User: The target is a RidA family protein from Catenulispora.

Target sequence: MTDDRLTLLNPPGLHPTSGYAHVTIAPAGRTAHLAGLCPLDADEKVVGPDLDTQIDQLVANALTILRASGATPHDVVRSVIYVVSDQSAVLAAAWDRLTASELGPAFRTASTLLGVAALGYGGQLIEVDLTAALEG

Starting antibody Fv, numbered sequentially along its heavy (H:) and light (L:) chains: VH: QVQLKESGPDLVQPSQTLSLTCTVSGFSLTANRVHWVRQPPGKGLEWVGTLLFFGSTIYNSALKSRLSISRDTSKNQVFLKLSSLETEDTAMYYCTREHNDNNGPNGFDYWGQGTSVTVSS VL: DIQMTQTTSSLSASLGDRVTFSCRASQDIWNYLNWYQQKPDGTVKLLIFYASKLHSGVPSRFSGSGSGTDYSLTIANLEQEDFATYFCQQSFRSRLTFGSGTKLEIK

The predicted pose of the binder on its target:
């Protein structure tokens, strides 16, 4: 593919980004909306207990679901990242690990990074919401 | 204009610690990753480690126990320290930028000219 | 670790020739494959990223192709400045690895 189907805008006068884009514009077409990605193994157990181990499992799950959807991480137009923490340093470390992972290209587009009090599974420290643009 | 420049000693002794500095200009260290890459004489390129957007690091596992990469964003500097030097650490050391744009991930688009380090008694 | 194999250590070619460099990954790298040129003076520059995307300022005679585990760099119509060493590099896993390089020599 010689041209990217997504348009990424970083207007002058806004801060330089840390991997993400200020705006993502997708072409008209089909959209895959993924359910919240959780760090569960095949037996529905939260892996862990540490954040890094959970990120790695979540990344593997995301790659599996994107592939099944006919998408790659490059097709992701928006992400929302939820981390159980009230400390920005923990959020920053999660960003670094996610963007350096095999899922990293998904975070080149518009993204939101949030600290939250809890997530839905006991022991769960991270969840990621992805939306992807599908080829025609 | 994007530039990276390596500096440090050119001759060091075994068992000492190598300290190199990469001085950058024309881009932000929180908006771009910086990598260290080395090349022993007559050999290929070997990735040493990566400084991520917010200061986390990833190291070559063969070097991890002796390696530290850090930064000072206010001075636009990235540092490499390699302890317990061996003659096999003799190499050209490069710092390089991983470009953060919408045309693709993970290309190292600007390289320093390299700094030659000889580890010899 | 992902091993990157460039089985040919050197190639000989003449001005105007078309040459192809091969690179194989030990596992699928999802097109996270970059190509670099290193001149004899040690300067390194990016040619191709994401398997097939041409870096800004690189002449159109350079092209990249491949997918999965097998990737290629092609130079059409060789020029004097193209005689250099070419490295592939995967960026799929965070522990980055380079191929051993292929030197292009004038015949």
């Amino acid at each position: 593919m010689t041209d990217d189907r997504l348009t990424l805008l970083n207007p002058p006068g806004l801060h330089p980004t840390s991997g993400y884009a200020h705006v993502t514009i997708a072409p008209a077409g089909r959209t895959a909306h993924l359910a919240g990605l959780c760090p569960l193994d095949a037996d529905e157990k939260v892996v862990g207990p540490d954040l890094d181990t959970q990120i790695d499992q979540l990344v593997a799950n995301a790659l599996t679901i994107l592939r099944a959807s006919g998408a790659t991480p490059h097709d992701v137009v928006r992400s929302v990242i939820y981390v159980v923490s009230d400390q920005s340093a923990v959020l920053a470390a999660a960003w670094d690990r996610l963007t350096a992972s095999e899922l990293g290209p998904a975070f080149r587009t518009a993204s939101t990074l949030l600290g939250v009090a809890a997530l839905g599974y006991g022991g769960q420290l991270i969840e990621v919401d992805l939306t992807a643009a599908l080829e025609g | 204009q994007v530039q990276l420049k390596e500096s440090g000693p050119d001759l060091v002794q075994p068992s000492q610690t190598l300290s190199l500095t990469c001085t950058v200009s024309g881009f932000s260290l929180t908006a771009n990753r910086v990598h260290w890459v080395r090349q022993p004489p007559g050999k290929g390129l070997e990735w040493v480690g990566t400084l991520l957007f917010f200061g986390s690091t990833i190291y070559n596992s063969a070097l991890k126990s002796r390696l530290s990469i850090s930064r000072d964003t206010s001075k636009n500097q990235v540092f490499l320290k390699l302890s317990s030097l061996e003659t096999e650490d003799t190499a050209m050391y490069y710092c390089t930028r991983e470009h953060n744009d919408n045309n693709g991930p993970n290309g190292f688009d600007y390289w320093g000219q390299g700094t030659s380090v000889t580890v010899s008694s | 670790d992902i091993q990157m194999t460039q089985t040919t250590s050197s190639l000989s070619a003449s001005l105007g020739d078309r040459v192809t460099f091969s690179c194989r990954a030990s596992q699928d790298i999802w097109n996270y494959l970059n190509w670099y040129q290193q001149k004899p003076d040690g300067t390194v520059k990016l040619l191709i990223f994401y398997a097939s995307k041409l870096h800004s300022g690189v002449p159109s005679r350079f092209s990249g192709s491949g997918s999965g585990t097998d990737y290629s760099l092609t130079i059409a119509n060789l020029e004097q400045e193209d005689f250099a060493t070419y490295f592939c590099q995967q960026s799929f896993r965070s522990r980055l690895t380079f191929g051993s390089g292929t030197k292009l020599e004038i015949k």

Reply: All structures and outcomes here are model predictions, so experiments could show different binding effects.

User: If we change H:threonine 30 to serine, H:leucine 52 to glycine, L:tyrosine 32 to histidine and L:lysine 53 to glutamine, do we lose affinity?

Reply: Yes, predicted affinity falls sharply, so the starting design remains the current lead. There, H:Leu52 rests against target Asp96 and Ala100, and L:Tyr32 against target His74 and Pro105. Shrinking both may remove support, but the candidate has no reliable pose to inspect.

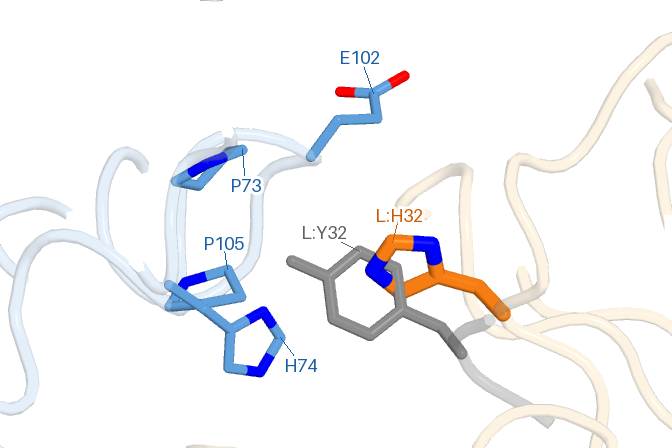
L:tyrosine 32 to histidine near target His74 and Pro105, with the old side chain gray, the new orange and target residues blue. These views use one predicted model apiece and draw its polar contacts as dashes; a bond that most other predictions lack is treated as absent in the text.

User: Do H:phenylalanine 54 to valine, H:serine 56 to lysine, H:glycine 104 to glutamate and L:phenylalanine 92 to tyrosine make a weaker binder?

Reply: Yes, a far weaker one in the prediction, with no dependable placement. In the current lead, H:Phe54 lies against target Ser18, Ala92, Trp95 and Asp96, while H:Ser56 hydrogen-bonds to that aspartate. Valine probably covers too little, and lysine may be too long despite its complementary charge.

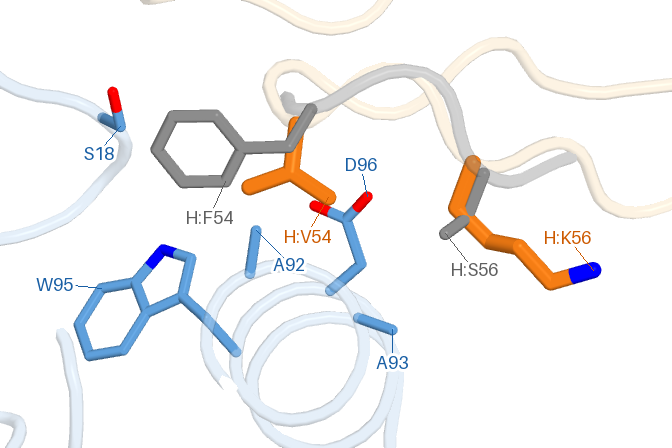
H:phenylalanine 54 to valine and H:serine 56 to lysine, overlaid on the earlier pose near target Trp95 and Asp96.

User: Are H:glycine 55 to serine, L:tyrosine 32 to aspartate, L:tyrosine 50 to phenylalanine and L:arginine 93 to lysine bad news for binding?

Reply: Neither good nor bad, as modelled, so the current lead stays. L:Asp32 trades ring packing for a hydrogen bond to target His74, L:Phe50 still leans on that histidine, and L:Lys93 preserves the salt bridge to target Glu102. H:Ser55, like the glycine, only grazes target Asp96.

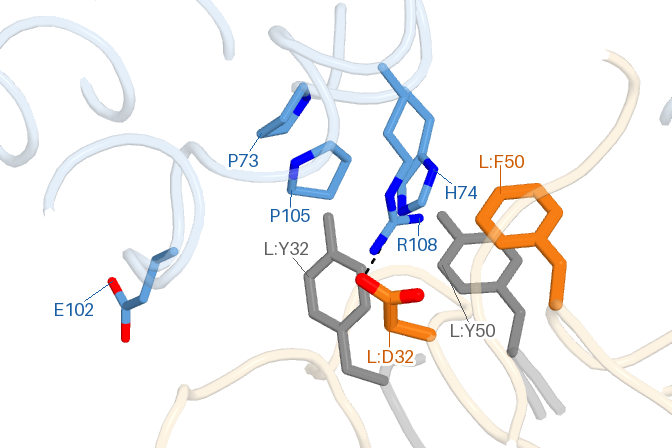
L:tyrosine 50 to phenylalanine and L:tyrosine 32 to aspartate around target His74 and Pro105.

User: If we change H:glycine 55 to lysine and L:serine 94 to alanine, does affinity drop?

Reply: Yes, computed affinity drops steeply, and the pose becomes uncertain. The original residues only brush target Asp96 and Ala100, respectively. H:Gly55 sits between two loop residues that grip the aspartate, so a long side chain may disturb them where a small serine did not.

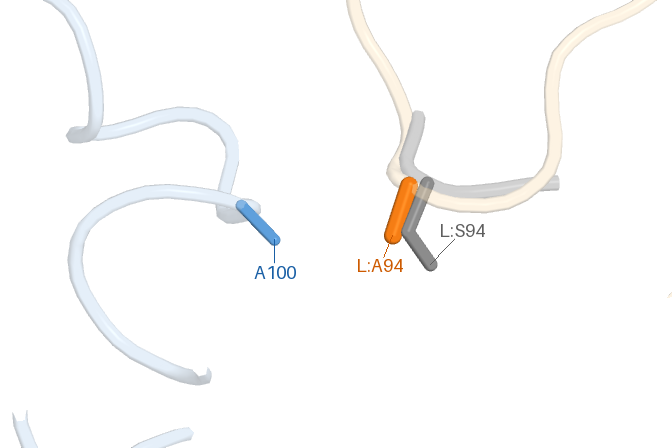
L:serine 94 to alanine, overlaid on the earlier pose beside target Ala100.

User: Do H:asparagine 103 to arginine and H:asparagine 106 to glycine weaken the binder?

Reply: No, it is predicted to be stronger, and this candidate becomes the current lead. Neither asparagine in this CDR-H3 loop had a lasting target contact. H:Arg103 now reaches lightly toward target Asp4, His74 and Arg108, while H:Gly106 touches nothing consistently. Charge attraction or loop flexibility could help, but such faint contacts explain little.

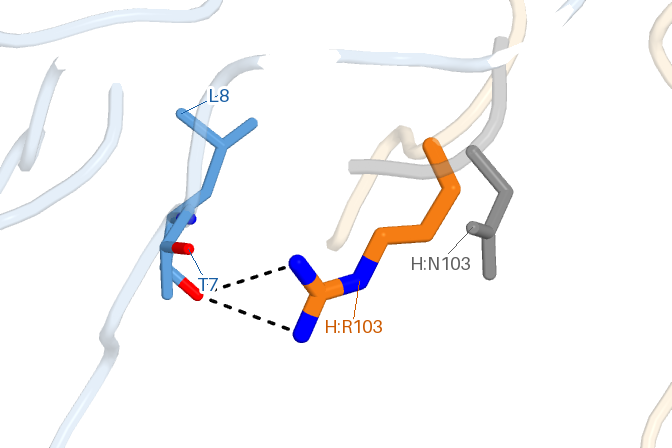
H:asparagine 103 to arginine near target Thr7 and Leu8.

User: Is it bad news to change H:leucine 52 to isoleucine, H:glycine 55 to proline, H:serine 56 to glutamine and L:tyrosine 50 to asparagine?

Reply: Yes, very bad news for predicted binding, and no trustworthy pose emerges. In the current lead, the backbones of H:Gly55 and H:Ser56 both hydrogen-bond to target Asp96. Proline has no amide hydrogen to donate, which may break that arrangement. L:Asn50 also gives up the ring that met target His74.

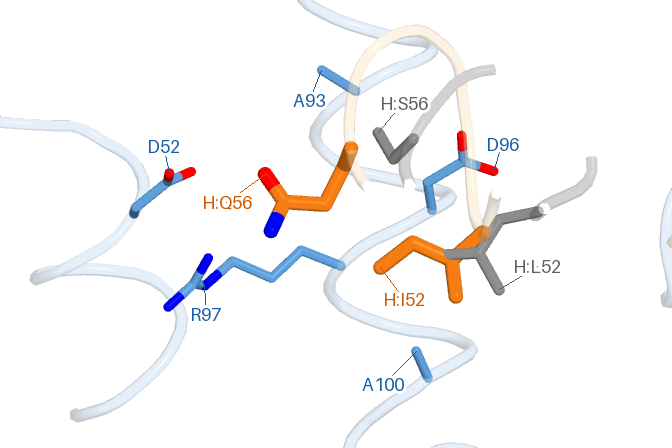
H:leucine 52 to isoleucine and H:serine 56 to glutamine, overlaid on the earlier pose near target Asp96 and Ala100.

User: If we change H:threonine 30 to glycine, H:phenylalanine 53 to methionine, H:phenylalanine 54 to glutamate and L:serine 52 to proline, do we lose affinity?

Reply: Yes, modelled affinity falls a long way, with no settled placement. The two rings covered target Ser18, Gly19, Ala92 and Trp95. Besides their loss, glutamate would put a negative charge beside target Asp96, a plausible source of repulsion.

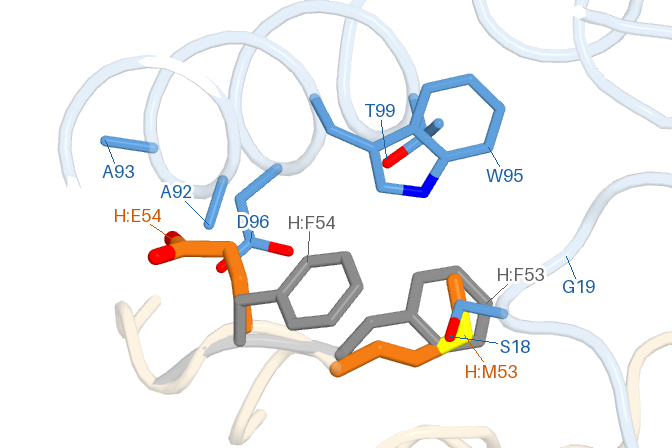
H:phenylalanine 53 to methionine and H:phenylalanine 54 to glutamate, overlaid on the earlier pose near target Ser18, Trp95 and Asp96.

User: Do H:arginine 33 to glutamine, H:phenylalanine 53 to leucine, H:phenylalanine 54 to leucine and L:serine 52 to histidine give a weaker binder?

Reply: Yes, a much weaker one is expected, and its pose is unresolved. H:Arg33 hydrogen-bonded to both the backbone and side chain of target Thr99, which the shorter glutamine may not reach. The leucines remain hydrophobic but lack the rings' broad faces. Either loss could contribute.

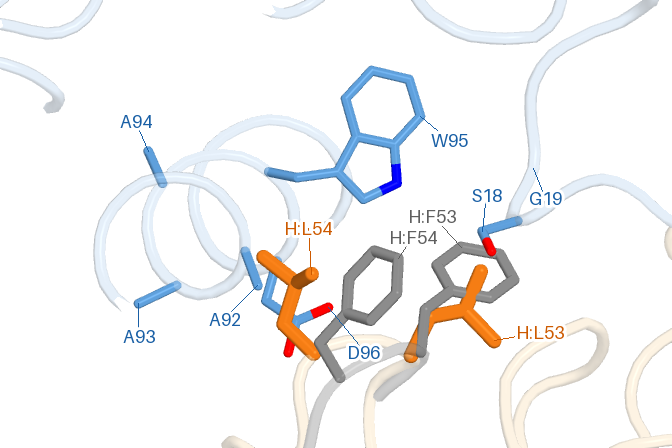
H:phenylalanine 53 and H:phenylalanine 54 to leucine, overlaid on the earlier pose near target Gly19, Trp95 and Asp96.

User: Does binding suffer from H:arginine 33 to proline, H:arginine 103 to asparagine, L:asparagine 31 to aspartate and L:arginine 95 to serine?

Reply: Yes, severely in the prediction, which cannot place the antibody reliably. Proline cannot reproduce the H:Arg33 bonds to target Thr99. Removing three arginines and adding an aspartate also makes the binder more negative, which may suit this acidic surface poorly.

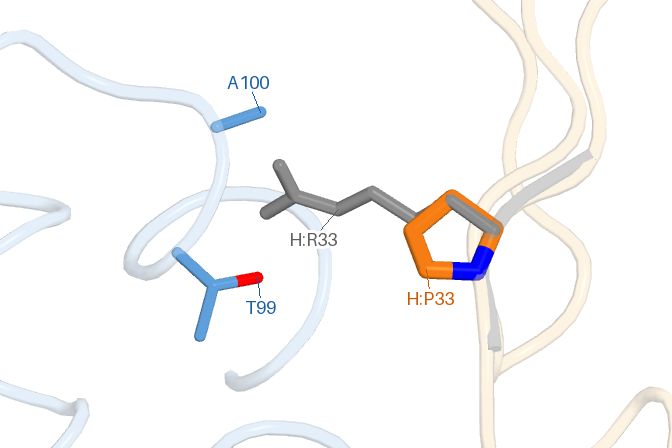
H:arginine 33 to proline, overlaid on the earlier pose near target Thr99 and Ala100.

User: If we change H:proline 105 to arginine, L:phenylalanine 92 to tyrosine, L:arginine 93 to lysine and L:serine 94 to alanine, is affinity lost?

Reply: No, predicted affinity rises, making this the current lead. H:Pro105 had no persistent contact in the previous lead, whereas H:Arg105 hydrogen-bonds to the backbone of target Ala100 and Ser101. Arginine suits carbonyls exposed at a helix end, though the gain belongs to all four substitutions together. L:Lys93 keeps the salt bridge to target Glu102, L:Tyr92 grazes that glutamate, and L:Ala94 loses a faint contact with target Ala100.

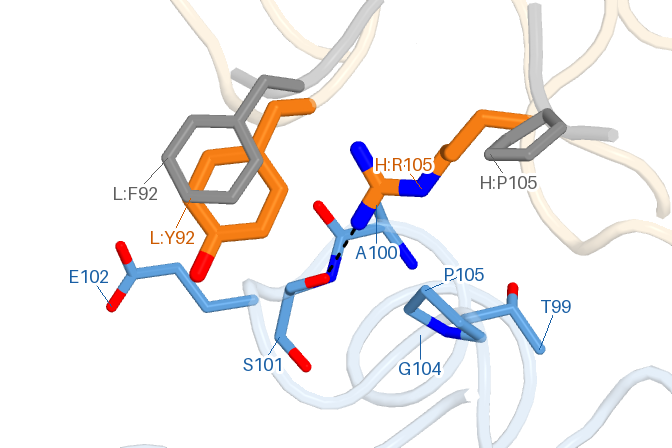
H:proline 105 to arginine and L:phenylalanine 92 to tyrosine near target Ala100, Ser101 and Glu102.

User: Do H:phenylalanine 54 to tyrosine and L:tyrosine 32 to histidine make the binder weaker?

Reply: Yes, far weaker as computed, and the contacts do not explain it. H:Tyr54 keeps its packing and adds a hydrogen bond to target Ser18. L:His32 leaves target Pro105 but packs against and hydrogen-bonds to target His74. Burying polar groups may cost more than these bonds return.

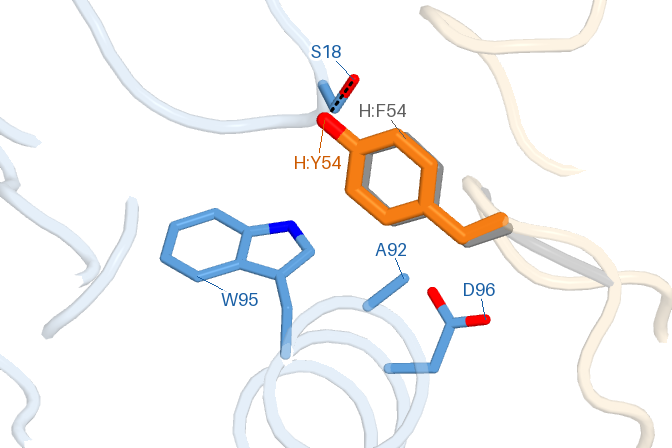
H:phenylalanine 54 to tyrosine among target Ser18, Ala92, Trp95 and Asp96.

User: Are H:arginine 33 to phenylalanine and H:histidine 99 to glycine bad news?

Reply: Yes, predicted binding is worse. H:Phe33 lies against target Thr99 but cannot replace the arginine's hydrogen bonds. H:Asn102 also loses its packing on target Leu8, and L:Lys93 its salt bridge. Neither H:His99 nor H:Gly99 contacts the target steadily, so any effect there is probably indirect.

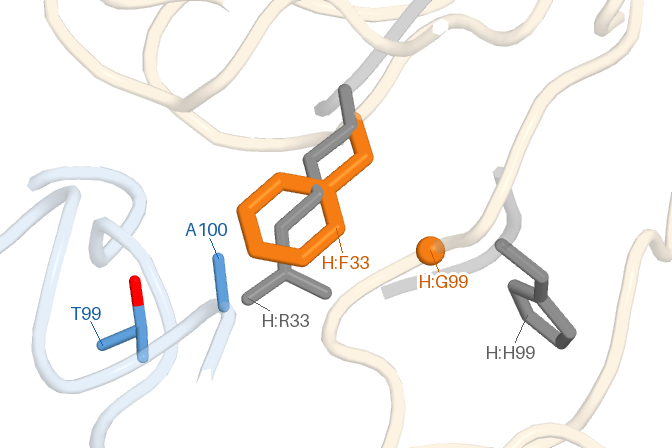
H:arginine 33 to phenylalanine and H:histidine 99 to glycine, with target Thr99 and Ala100.

User: If we change H:asparagine 32 to histidine and L:asparagine 31 to aspartate, do we lose affinity?

Reply: No, modelled affinity is about the same, and the current lead stays. Both positions are peripheral: H:His32 makes no lasting contact, and L:Asp31 just brushes target Met1. The L:Lys93 salt bridge to target Glu102 disappears, suggesting it is not essential.

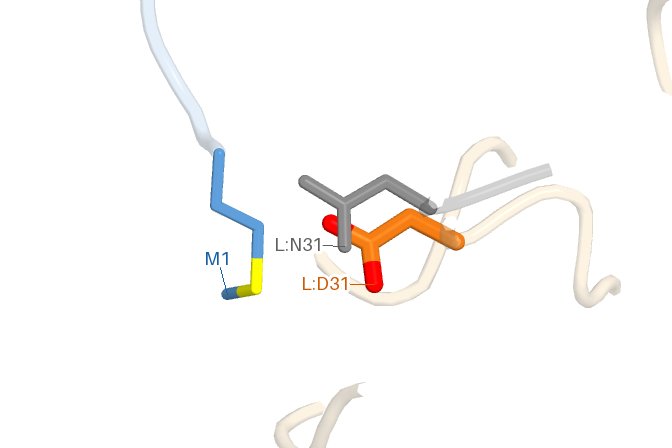
L:asparagine 31 to aspartate beside target Met1.

User: Do H:asparagine 100 to glutamine and L:asparagine 31 to aspartate give a weaker binder?

Reply: Yes, much weaker in the prediction. H:Asn100 hydrogen-bonded to the backbone of target Thr17, while H:Gln100 merely skims target Gly19. H:Asn102 loses target Leu8 and Arg108, and H:Arg105 loses target Ala100, although H:Gly104 gains a bond to target Arg108. Since L:Asp31 was tolerated in the previous candidate, the longer glutamine probably unsettles CDR-H3.

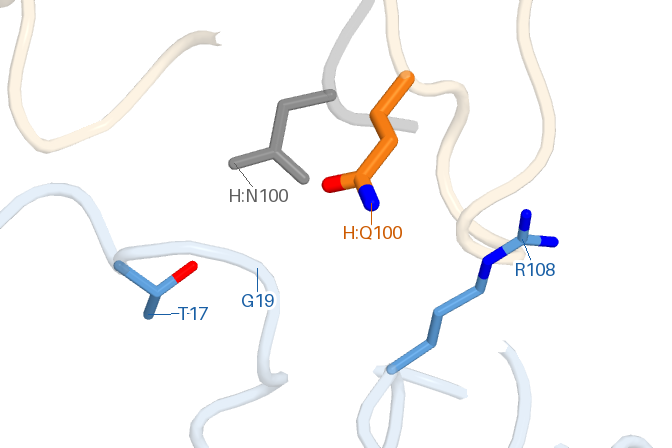
H:asparagine 100 to glutamine near target Thr17, Gly19 and Arg108.

User: Is it bad for binding to change H:threonine 30 to aspartate, H:serine 56 to tyrosine, H:glycine 104 to alanine and L:tyrosine 32 to lysine?

Reply: Yes, very bad as modelled, with no credible pose. Tyrosine may be too bulky where H:Ser56 bonds to target Asp96. The H:Thr30 backbone bond to target Ser18 and the L:Tyr32 packing on target Pro105 are also at stake, so the cause stays open.

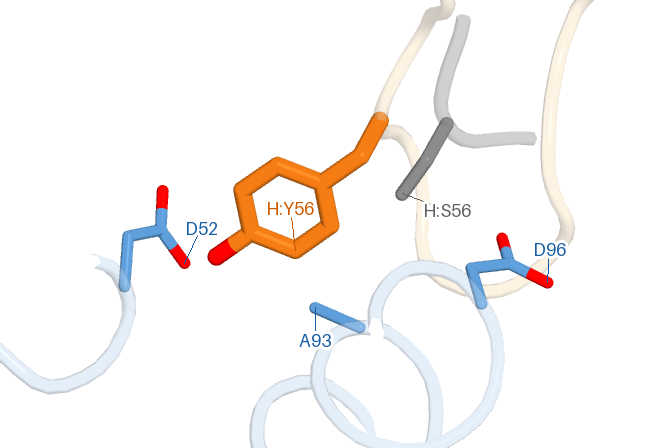
H:serine 56 to tyrosine, overlaid on the earlier pose near target Ala93 and Asp96.

User: If we change H:leucine 52 to valine, L:tyrosine 50 to threonine, L:lysine 53 to threonine and L:lysine 93 to leucine, does affinity fall?

Reply: Yes, predicted affinity falls heavily. The shorter H:Val52 no longer reaches target Ala100, and H:Phe53 loses its backbone bond to target Asp96. L:Thr50 gives up the tyrosine's contacts with target Asp3 and His74, while L:Leu93 touches target Glu102 without a salt bridge. These losses probably add up.

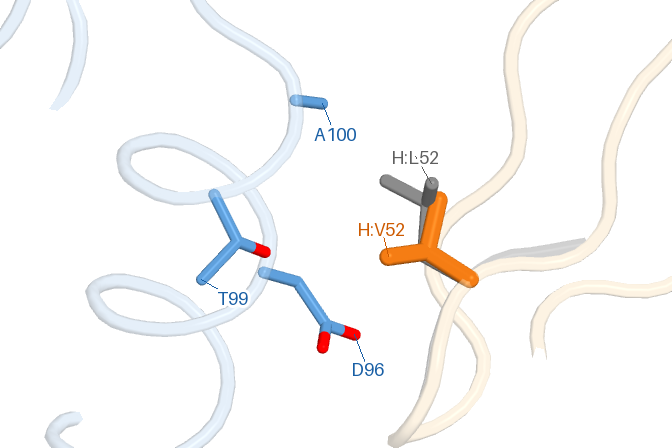
H:leucine 52 to valine near target Asp96, Thr99 and Ala100.

User: Do L:tyrosine 32 to phenylalanine, L:tyrosine 50 to methionine, L:lysine 53 to proline and L:lysine 93 to arginine weaken the binder?

Reply: Yes, it is predicted to be weaker. L:Met50 still packs against target His74 but loses the hydrogen bond to it and the contact with target Asp3. L:Phe32 touches target His74 and Pro105, and L:Arg93 keeps the salt bridge. L:Pro53 makes no stable contact but could strain its loop.

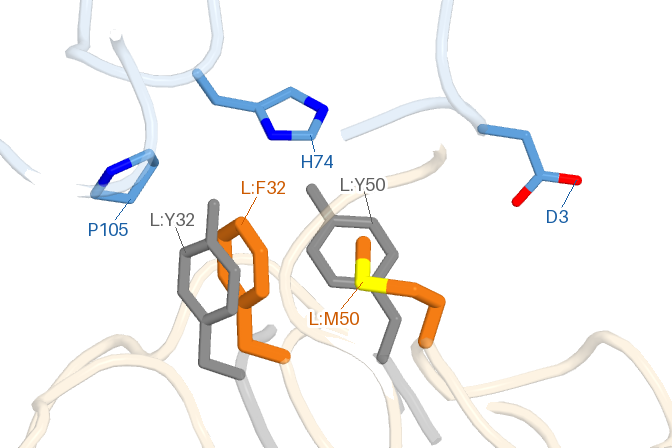
L:tyrosine 32 to phenylalanine and L:tyrosine 50 to methionine near target Asp3, His74 and Pro105.

User: Which design comes out best, and what does this target want?

Reply: The tenth candidate, which carries H:Arg103, H:Arg105, H:Gly106, L:Tyr92, L:Lys93 and L:Ala94. It is predicted to bind better than the start, with moderate confidence in its interface.

Final sequence: VH: QVQLKESGPDLVQPSQTLSLTCTVSGFSLTANRVHWVRQPPGKGLEWVGTLLFFGSTIYNSALKSRLSISRDTSKNQVFLKLSSLETEDTAMYYCTREHNDNRGRGGFDYWGQGTSVTVSS VL: DIQMTQTTSSLSASLGDRVTFSCRASQDIWNYLNWYQQKPDGTVKLLIFYASKLHSGVPSRFSGSGSGTDYSLTIANLEQEDFATYFCQQSYKARLTFGSGTKLEIK

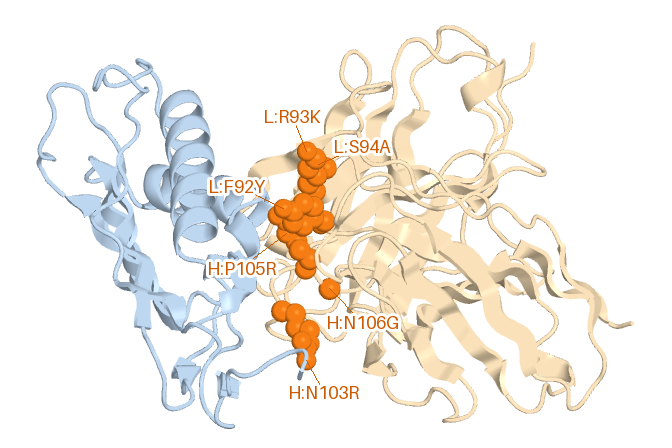
The whole final complex, with the target pale blue, the binder pale orange and side chains differing from the start as orange spheres.

The predictions favor preserving CDR-H2 around target Asp96: H:Leu52, H:Phe53 and H:Phe54 for packing, and small residues at H:55 and H:56 with backbones free to hydrogen-bond. They also favor H:Arg33 at target Thr99 and the short amide of H:Asn100 at target Thr17.

Both predicted gains include a new CDR-H3 arginine. In the final model, H:Arg103 forms a salt bridge with target Asp4, and H:Arg105 bonds to the backbone of target Ala100 and Ser101. On the light chain, the predictions favor an aromatic ring at L:50 against target His74 and, less firmly, a positive side chain at L:93 facing target Glu102.

Avoid shrinking the hydrophobic CDR-H2 residues, putting bulk or proline in that loop's turn, replacing H:Arg33 or lengthening H:Asn100. Because every candidate combines substitutions, these single-position preferences remain inferences.